Engineer: The target is a DUF488 domain-containing protein from Methanobacteriales.

Target sequence: MQTGENLGDNIVYTVGHSNIELKKFIKLLKLHKVRSLVDVRSAPYSKYVPQFNKKDLELTLENKGVEYIYLGDKIGGKPKDEKYYINGKVQYNLVEETDAFKEGISVLISVAFCKKTVLMCSEENPYSCHRHHLIAQNLLKRGLKVFHLRGDGTLERAMMEDIQLKLF

Starting nanobody, numbered sequentially along the chain: QVQLVESGGGLVQPGGSLRLSCAASGFTSGILLMNWYRQVPGQGLEWVTSINKKGNTFYADSVKGRFTVSRDNPKSTVSLQMNSLKPEDTGVYYCMAVTRLGKIEAHWGQGTQVTVSS

This is the structural model for those sequences.
């Protein structure tokens, strides 16, 4: 992998924080020279993984020279309005058509242009998360490259998927 | 503070051309990305194109090869050249800038009407 190939104009990285120690998570980001983290969790708070709660995470990242940006209110995977759900399951094809989502994607791209950027959700496995099925798919449609940063430190290139998978 | 004013919309026949302009004023050195969106009748906003500070451009598939986004001199203006226009290009075209003025924010213009009709 060529770390100097992109000053990040057309690349976005993704990661899931899982339940690991915050120090391990930060080491993972530093390994890949990440300078911005975009939090895309609709609910950036949990009793069970408090080390990743928005307030504390933001302060820790800023102290380590990593900018924190919250976009879960625009491109999160669990919108508040029930009209985006069928049988309790979010319909990504409806979410991606909202003005808020489209604006949020442009904001994310703008951050990635300036700094090496990772977007973050909770799940380590990108293929069970909106970061792959909703956000990455829309970035690819805009002509960007997307790489999933895995818990072992490796990168996987995201590819366009079948439309049926977006209904998860 | 950044303010955006679009111009250049109008009525044109299918196959015709229009050139839209977006004039930015205020703290324009903080602009990271300039975008064009359109609102097609009966639909929500559709992203059309983006241009970043380095001049890299990005286009929706529906407009590739027909539309060209560019920065005009002075650098405070972004233009959208629209060629080979089709009736489905009809809509209100909005300029949107993403800025960093302490925090990341989006700023929208008022829009300009483009109508493609016989």
């Amino acid at each position: 992998m060529q770390t100097g190939e992109n000053l990040g104009d057309n690349i976005v990285y993704t990661v899931g924080h899982s339940n690991i120690e915050l120090k391990k998570f930060i080491k993972l980001l530093k390994l890949h020279k990440v300078r911005s983290l975009v939090d895309v969790r609709s609910a950036p708070y949990s009793k069970y993984v408090p080390q990743f709660n928005k307030k504390d995470l933001e302060l820790t990242l800023e102290n380590k020279g990593v900018e924190y940006i919250y976009l879960g209110d625009k491109i999160g995977g669990k919108p508040k309005d029930e009209k985006y759900y069928i049988n309790g399951k979010v319909q990504y094809n409806l979410v991606e058509e909202t003005d808020a989502f489209k604006e949020g994607i442009s904001v994310l791209i703008s951050v990635a242009f300036c700094k090496k950027t990772v977007l973050m959700c909770s799940e380590e496995n990108p293929y069970s998360c909106h970061r792959h099925h909703l956000i990455a798919q829309n970035l690819l449609k805009r002509g960007l490259k997307v790489f999933h940063l895995r818990g072992d430190g490796t990168l996987e290139r995201a590819m366009m998927e079948d439309i049926q998978l977006k209904l998860f | 503070q950044v303010q955006l004013v679009e111009s250049g919309g109008g009525l044109v026949q299918p196959g015709g051309s229009l050139r839209l302009s977006c004039a930015a004023s205020g703290f324009t050195s903080g602009i990271l990305l300039m975008n064009w969106y359109r609102q097609v009748p009966g639909q929500g906003l559709e992203w059309v194109t983006s241009i970043n500070k380095k001049g890299n451009t990005f286009y929706a598939d529906s407009v590739k090869g027909r539309f060209t986004v560019s920065r005009d001199n002075p650098k405070s203006t972004v233009s959208l050249q629209m060629n080979s226009l089709k009736p489905e290009d009809t809509g209100v075209y909005y300029c949107m800038a993403v800025t960093r003025l302490g925090k990341i924010e989006a700023h929208w213009g008022q829009g300009t009407q483009v109508t493609v009709s016989s």

Analyst: All structures and binding changes here are computed predictions, not measurements.

Engineer: If we introduce Leu33Val, Val98Leu and Ile104Leu into the binder, should we expect it to improve?

Analyst: No, expect a decline. In CDR1, position 33 trades target Ser106 and Ser110 for Phe113. In CDR3, position 98 moves from target Val107 to Val111, which position 104 gives up. The pose shifts, and the binder's Tyr37 and Leu45 lose their hydrogen bonds to target Lys102. No single edit can take the blame.

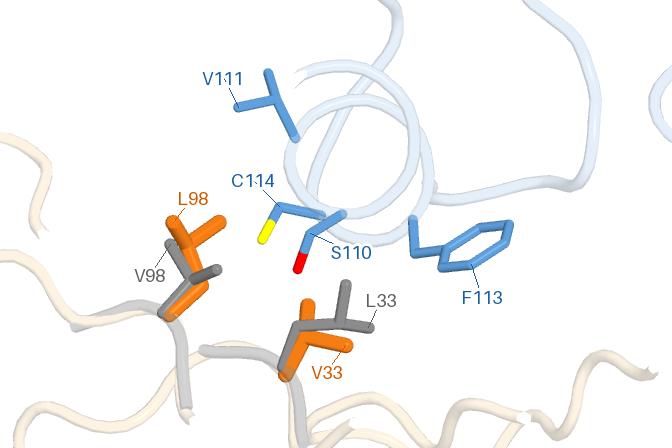
Leu33Val and Val98Leu, with the old binder laid onto the new pose, showing old side chains in gray, new ones in orange and target Ser110, Val111 and Phe113 in blue. Only one of the repeated predictions is pictured each time, with dashes for its possible hydrogen bonds; some don't hold up in repeat predictions, and the text doesn't count them.

Engineer: Does Val98Leu alone make the association less stable?

Analyst: Yes, it is predicted to be far less stable than with the starting design. Valine rests against Val107 and Ser110 on a target helix, while the leucine variant cannot be placed reliably. That suggests little room for a larger side chain in the original pose.

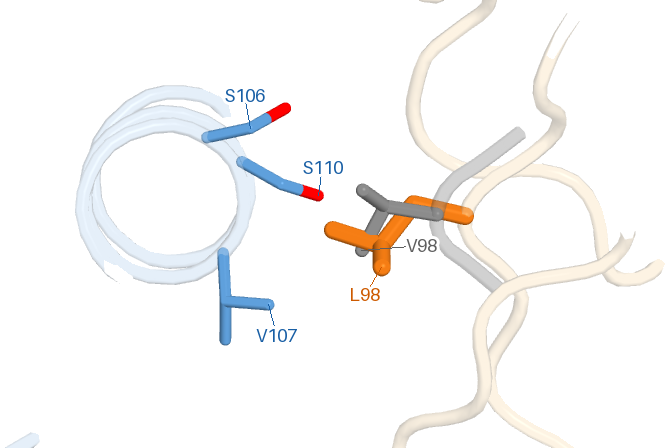
Val98Leu beside target Ser106, Val107 and Ser110.

Engineer: Tell me whether Leu32His, Leu33Asn and Asn35Gln leave binding better or worse.

Analyst: Far worse, as modelled. The two CDR1 leucines cover target Ser106, Ser110 and Cys114, and binder Asn35 grazes Ser106. The variant has no dependable pose. Losing nonpolar packing is a plausible cause, but so is lengthening residue 35.

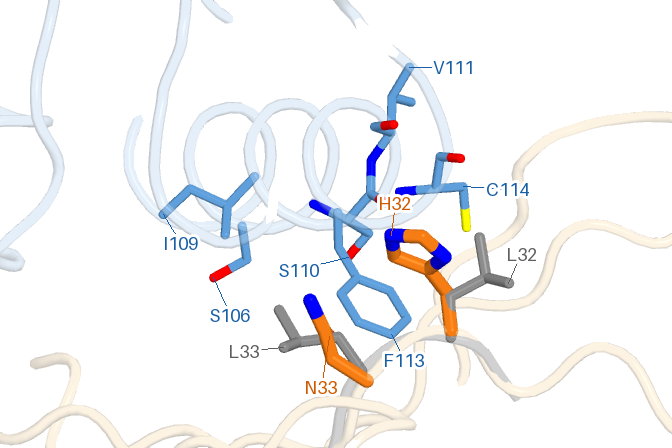
Leu33Asn and Leu32His, laid onto the earlier pose, near target Ser106, Ser110 and Cys114.

Engineer: Do Gly30Ser, Asn56Arg and Ala106Val make this a better binder?

Analyst: Yes, they are predicted to, and this becomes the current lead. In CDR2, Asn56 only brushes target Asp9, whereas the longer, positive arginine forms a salt bridge with it and lies against Asn10. Binder position 30 has no steady contact either way, and binder Val106 touches target Glu103 more lightly than alanine does. The salt bridge may help, but this round isolates none of the edits.

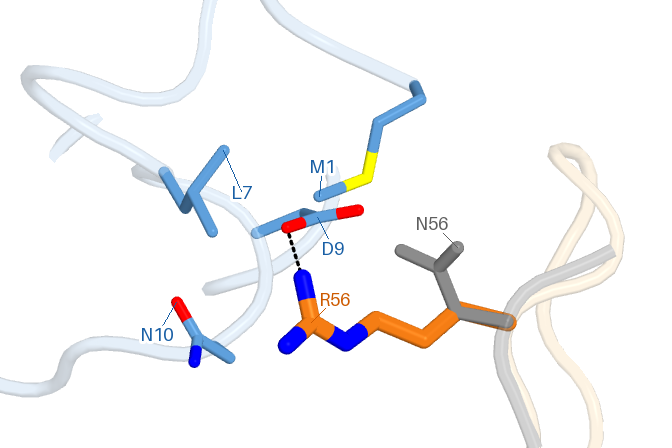
Asn56Arg beside target Asp9 and Asn10.

Engineer: If we introduce Arg100Leu, should we expect an improvement?

Analyst: No, expect weaker binding than with the current lead. Arg100 in CDR3 forms a salt bridge with target Glu67, despite the like charge of Lys115 nearby. Leucine finds no lasting contact, and binder Arg56 also loses its bridge to target Asp9. The charge pairing appears to outweigh the repulsion.

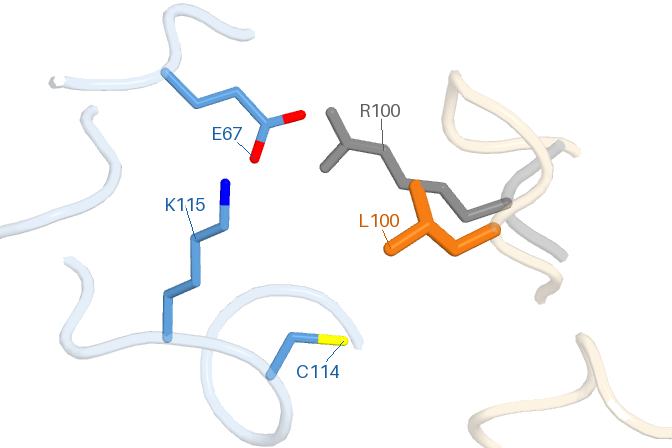
Arg100Leu beside target Glu67, Cys114 and Lys115.

Engineer: Does Ser50Arg destabilize the association?

Analyst: Yes, the predicted loss is large. The small CDR2 serine sits just within reach of target Arg142, and with arginine no trustworthy pose emerges. Crowding and repulsion between positive charges are both likely explanations.

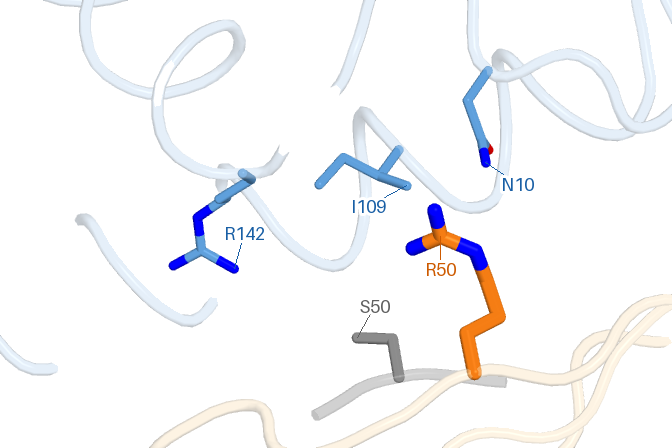
Ser50Arg beside target Asn10, Ile109 and Arg142.

Engineer: Tell me whether Arg100Phe binds better or worse than the current lead.

Analyst: Worse, by prediction. The ring lies against target Glu67 but cannot replace the salt bridge. Binder Ile104 and Trp108 also lose packing against target Ile69 and Glu103, respectively. With leucine also falling short, position 100 seems to need charge more than bulk.

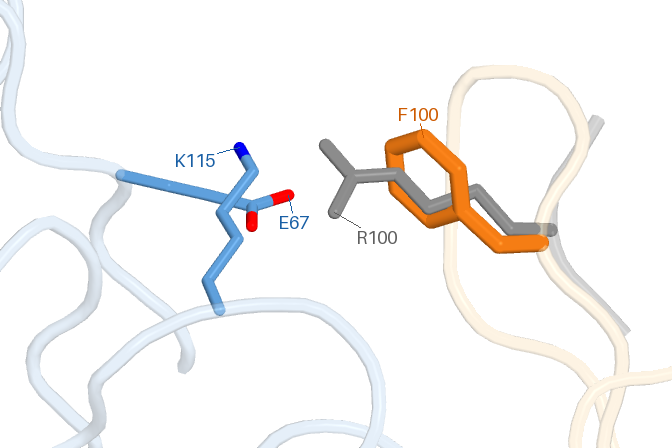
Arg100Phe beside target Glu67 and Lys115.

Engineer: Does Leu33Met make this a better binder?

Analyst: Yes, computed binding improves, and the edit joins the current lead. Leucine contacts target Ser106, Ser110 and Phe113, while methionine keeps Ser110 and reaches Ile109. Binder Ile104 also gains contact with target Val111. A flexible, unbranched chain probably fits this nonpolar part of the helix better.

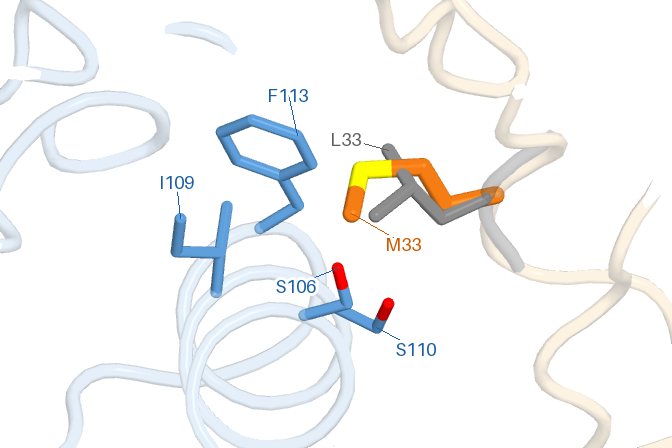
Leu33Met beside target Ser106, Ile109, Ser110 and Phe113.

Engineer: Should we expect Asn35Ser to improve it?

Analyst: No, expect a steep decline. Both asparagine and serine at this CDR1 position only skim target Ser106, so the contacts do not explain the loss.

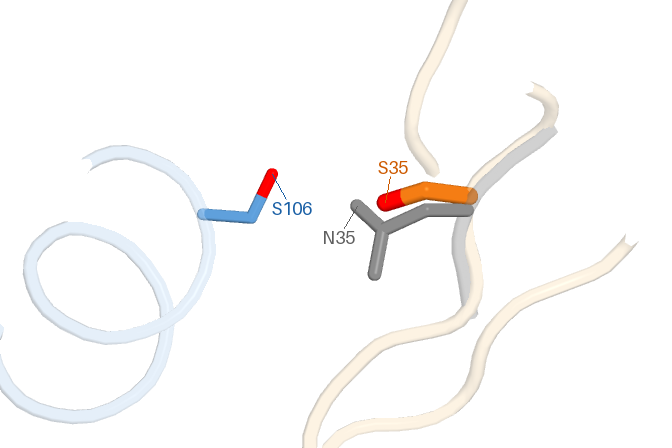
Asn35Ser beside target Ser106.

Engineer: Does Asn35Arg make the association less stable?

Analyst: Yes, much less stable in the prediction. The light touch on target Ser106 gives way to a complex too uncertain to interpret. Since both smaller and larger replacements fare badly, asparagine may have a specific role in shaping the binder's surface.

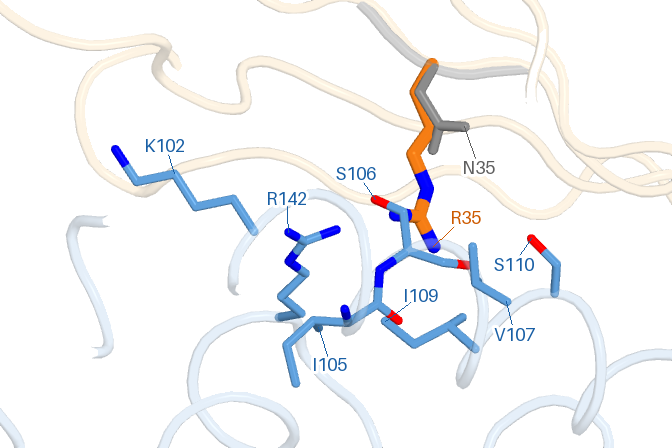
Asn35Arg, laid onto the earlier pose, near target Ser106, Ile109 and Arg142.

Engineer: Does Val98Thr leave binding better or worse?

Analyst: Neither; modelled binding looks about equal, so valine stays. Threonine has nearly the same shape, keeps the packing against target Val107 and Ser110, and adds a hydrogen bond to Ser110. That bond may only repay the cost of burying a hydroxyl group.

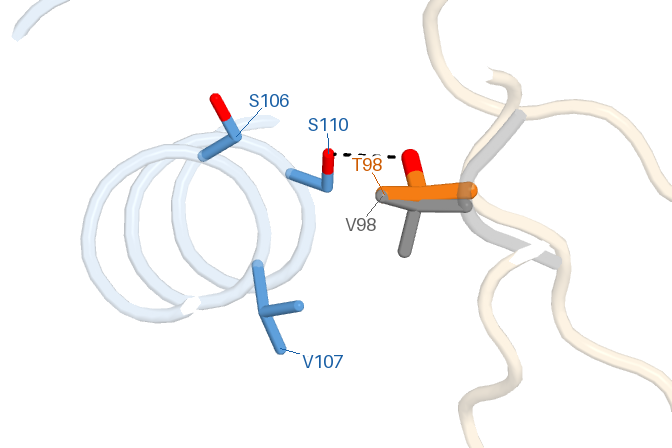
Val98Thr beside target Ser106, Val107 and Ser110.

Engineer: Do Met33Val, Lys53Gly and Val98His make a better binder?

Analyst: No, a far worse one is predicted. Position 33 exchanges target Ile109 for Phe113, and position 53 in CDR2 has no steady contact before or after. His98 keeps valine's partners and hydrogen-bonds to target Ser110, but the pose shifts and binder Tyr37 loses its bonds to target Lys102 and Ser106. As in the first round, shrinking 33 while enlarging 98 accompanies a displaced binder, though the individual effects cannot be separated.

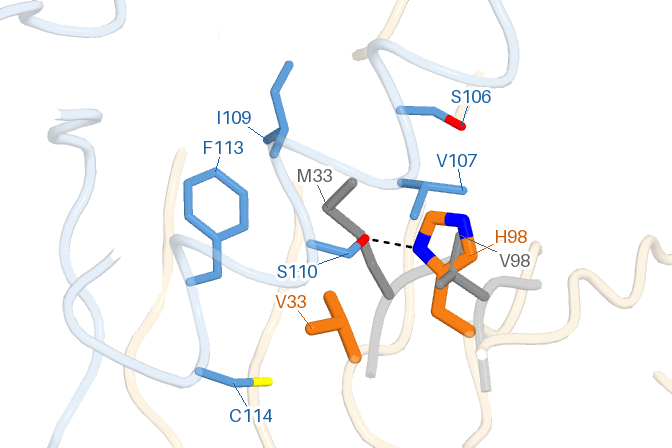
Val98His and Met33Val beside target Val107, Ile109, Ser110 and Phe113.

Engineer: If we introduce Phe58Leu, should we expect the binder to improve?

Analyst: Yes, improvement is expected, and the current lead takes this edit. Phenylalanine in CDR2 rests only on target Leu144, whereas leucine nestles among Ile109, Phe113 and Leu144. Binder Arg56 also picks up target Phe113. The smaller side chain apparently enters this hydrophobic patch more easily than a rigid ring.

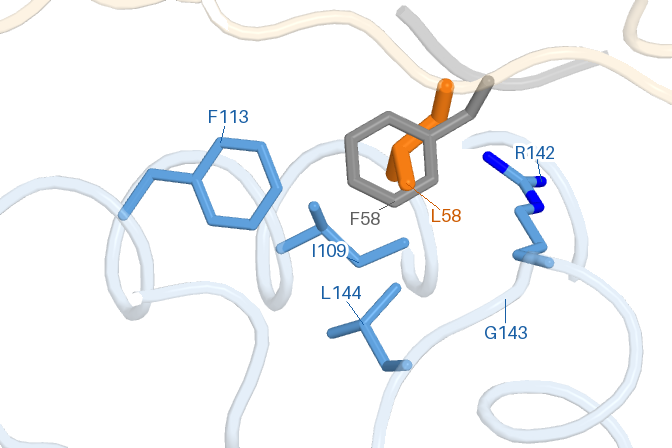
Phe58Leu beside target Ile109, Phe113 and Leu144.

Engineer: Does Arg56Gln weaken the association?

Analyst: No, predicted stability is about the same, and arginine is kept. In the current lead, Arg56 leans on target Phe113 and no longer bridges to Asp9. Glutamine preserves that packing, which suggests the charge is dispensable here.

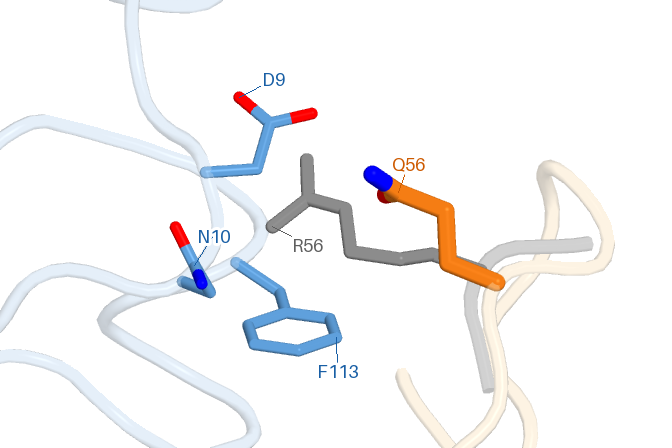
Arg56Gln beside target Asp9, Asn10 and Phe113.

Engineer: Tell me whether Leu32Lys leaves binding better or worse.

Analyst: Neither; computed binding is about level, and leucine remains. Lysine gives up the contact with target Cys114 and finds no regular partner. Meanwhile, binder Ile104 gains target Val107, and binder Arg100 is no longer close to target Lys115. These changes may offset one another.

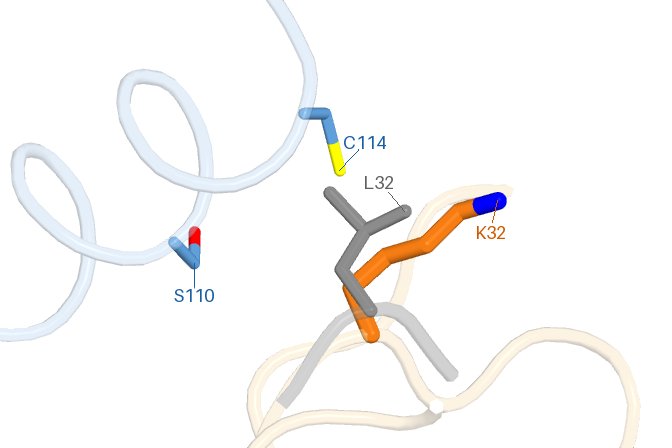
Leu32Lys beside target Ser110 and Cys114.

Engineer: Does Asn52Thr make this a better binder?

Analyst: No, it is predicted to be no different, so the edit is dropped. Either CDR2 residue sits against target Phe113. Binder Met33 trades target Phe113 for Ser106, and binder Leu58 loses target Ile109, apparently at little net cost.

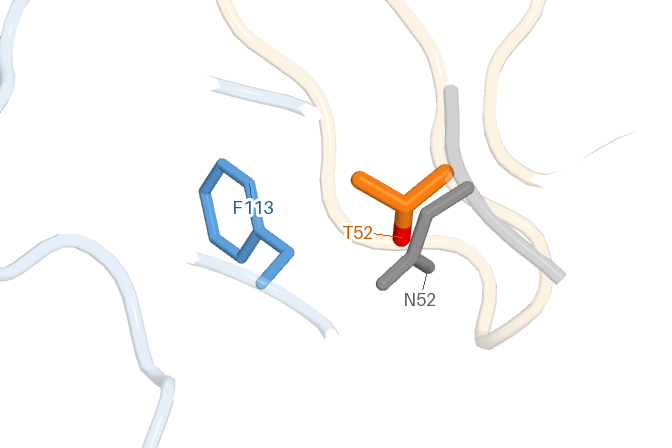
Asn52Thr beside target Phe113.

Engineer: If we introduce Met33Leu, Arg56Asn and Leu58Phe, should we expect an improvement?

Analyst: No, expect a large decline. All three restore starting residues. Positions 33 and 58 both lose target Ile109, although the ring at 58 adds target Asn10 and Gly143. Position 56 swaps packing against target Phe113 for a hydrogen bond to Asn10. Together with the single edits at 33 and 58, this suggests that covering Ile109 is worth more than those loop contacts.

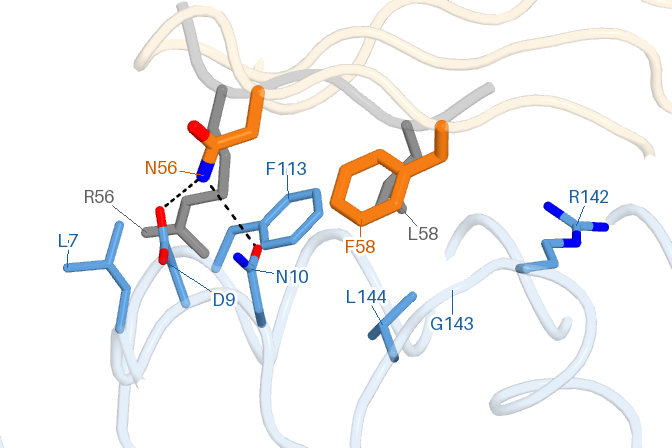
Leu58Phe and Arg56Asn beside target Asn10, Phe113, Gly143 and Leu144.

Engineer: Which design is best overall?

Analyst: The one carrying Gly30Ser, Leu33Met, Asn56Arg, Phe58Leu and Ala106Val. It is predicted to bind far better than the start, with a confidently modelled interface.

Final sequence: QVQLVESGGGLVQPGGSLRLSCAASGFTSSILMMNWYRQVPGQGLEWVTSINKKGRTLYADSVKGRFTVSRDNPKSTVSLQMNSLKPEDTGVYYCMAVTRLGKIEVHWGQGTQVTVSS

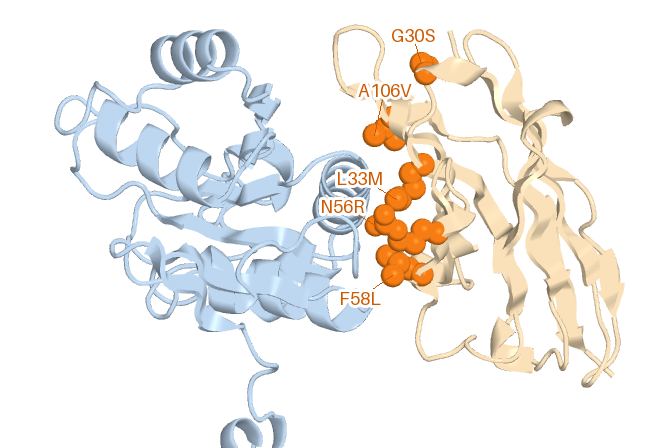
The final complex, with the target pale blue, the binder pale orange and side chains that differ from the start as orange spheres.

Engineer: What does this target want from a binder?

Analyst: The predictions favor nonpolar side chains fitted to the target's Ile109, Phe113 and Leu144 patch, with methionine at binder position 33 and leucine at 58. They favor a compact valine or threonine at 98 against target Val107 and Ser110, and arginine at 100 opposite target Glu67. The binder's framework contributes hydrogen bonds, from Tyr37 to target Lys102 and Ser106, from the Leu45 backbone to target Asp99 and Lys102, and from Trp108 to target Glu103.

In the binder, they tolerate lysine at 32, threonine at 52 and glutamine at 56. They argue against enlarging 98, making 100 nonpolar, putting arginine at 50 or replacing Asn35, even though those last two positions hardly meet the target.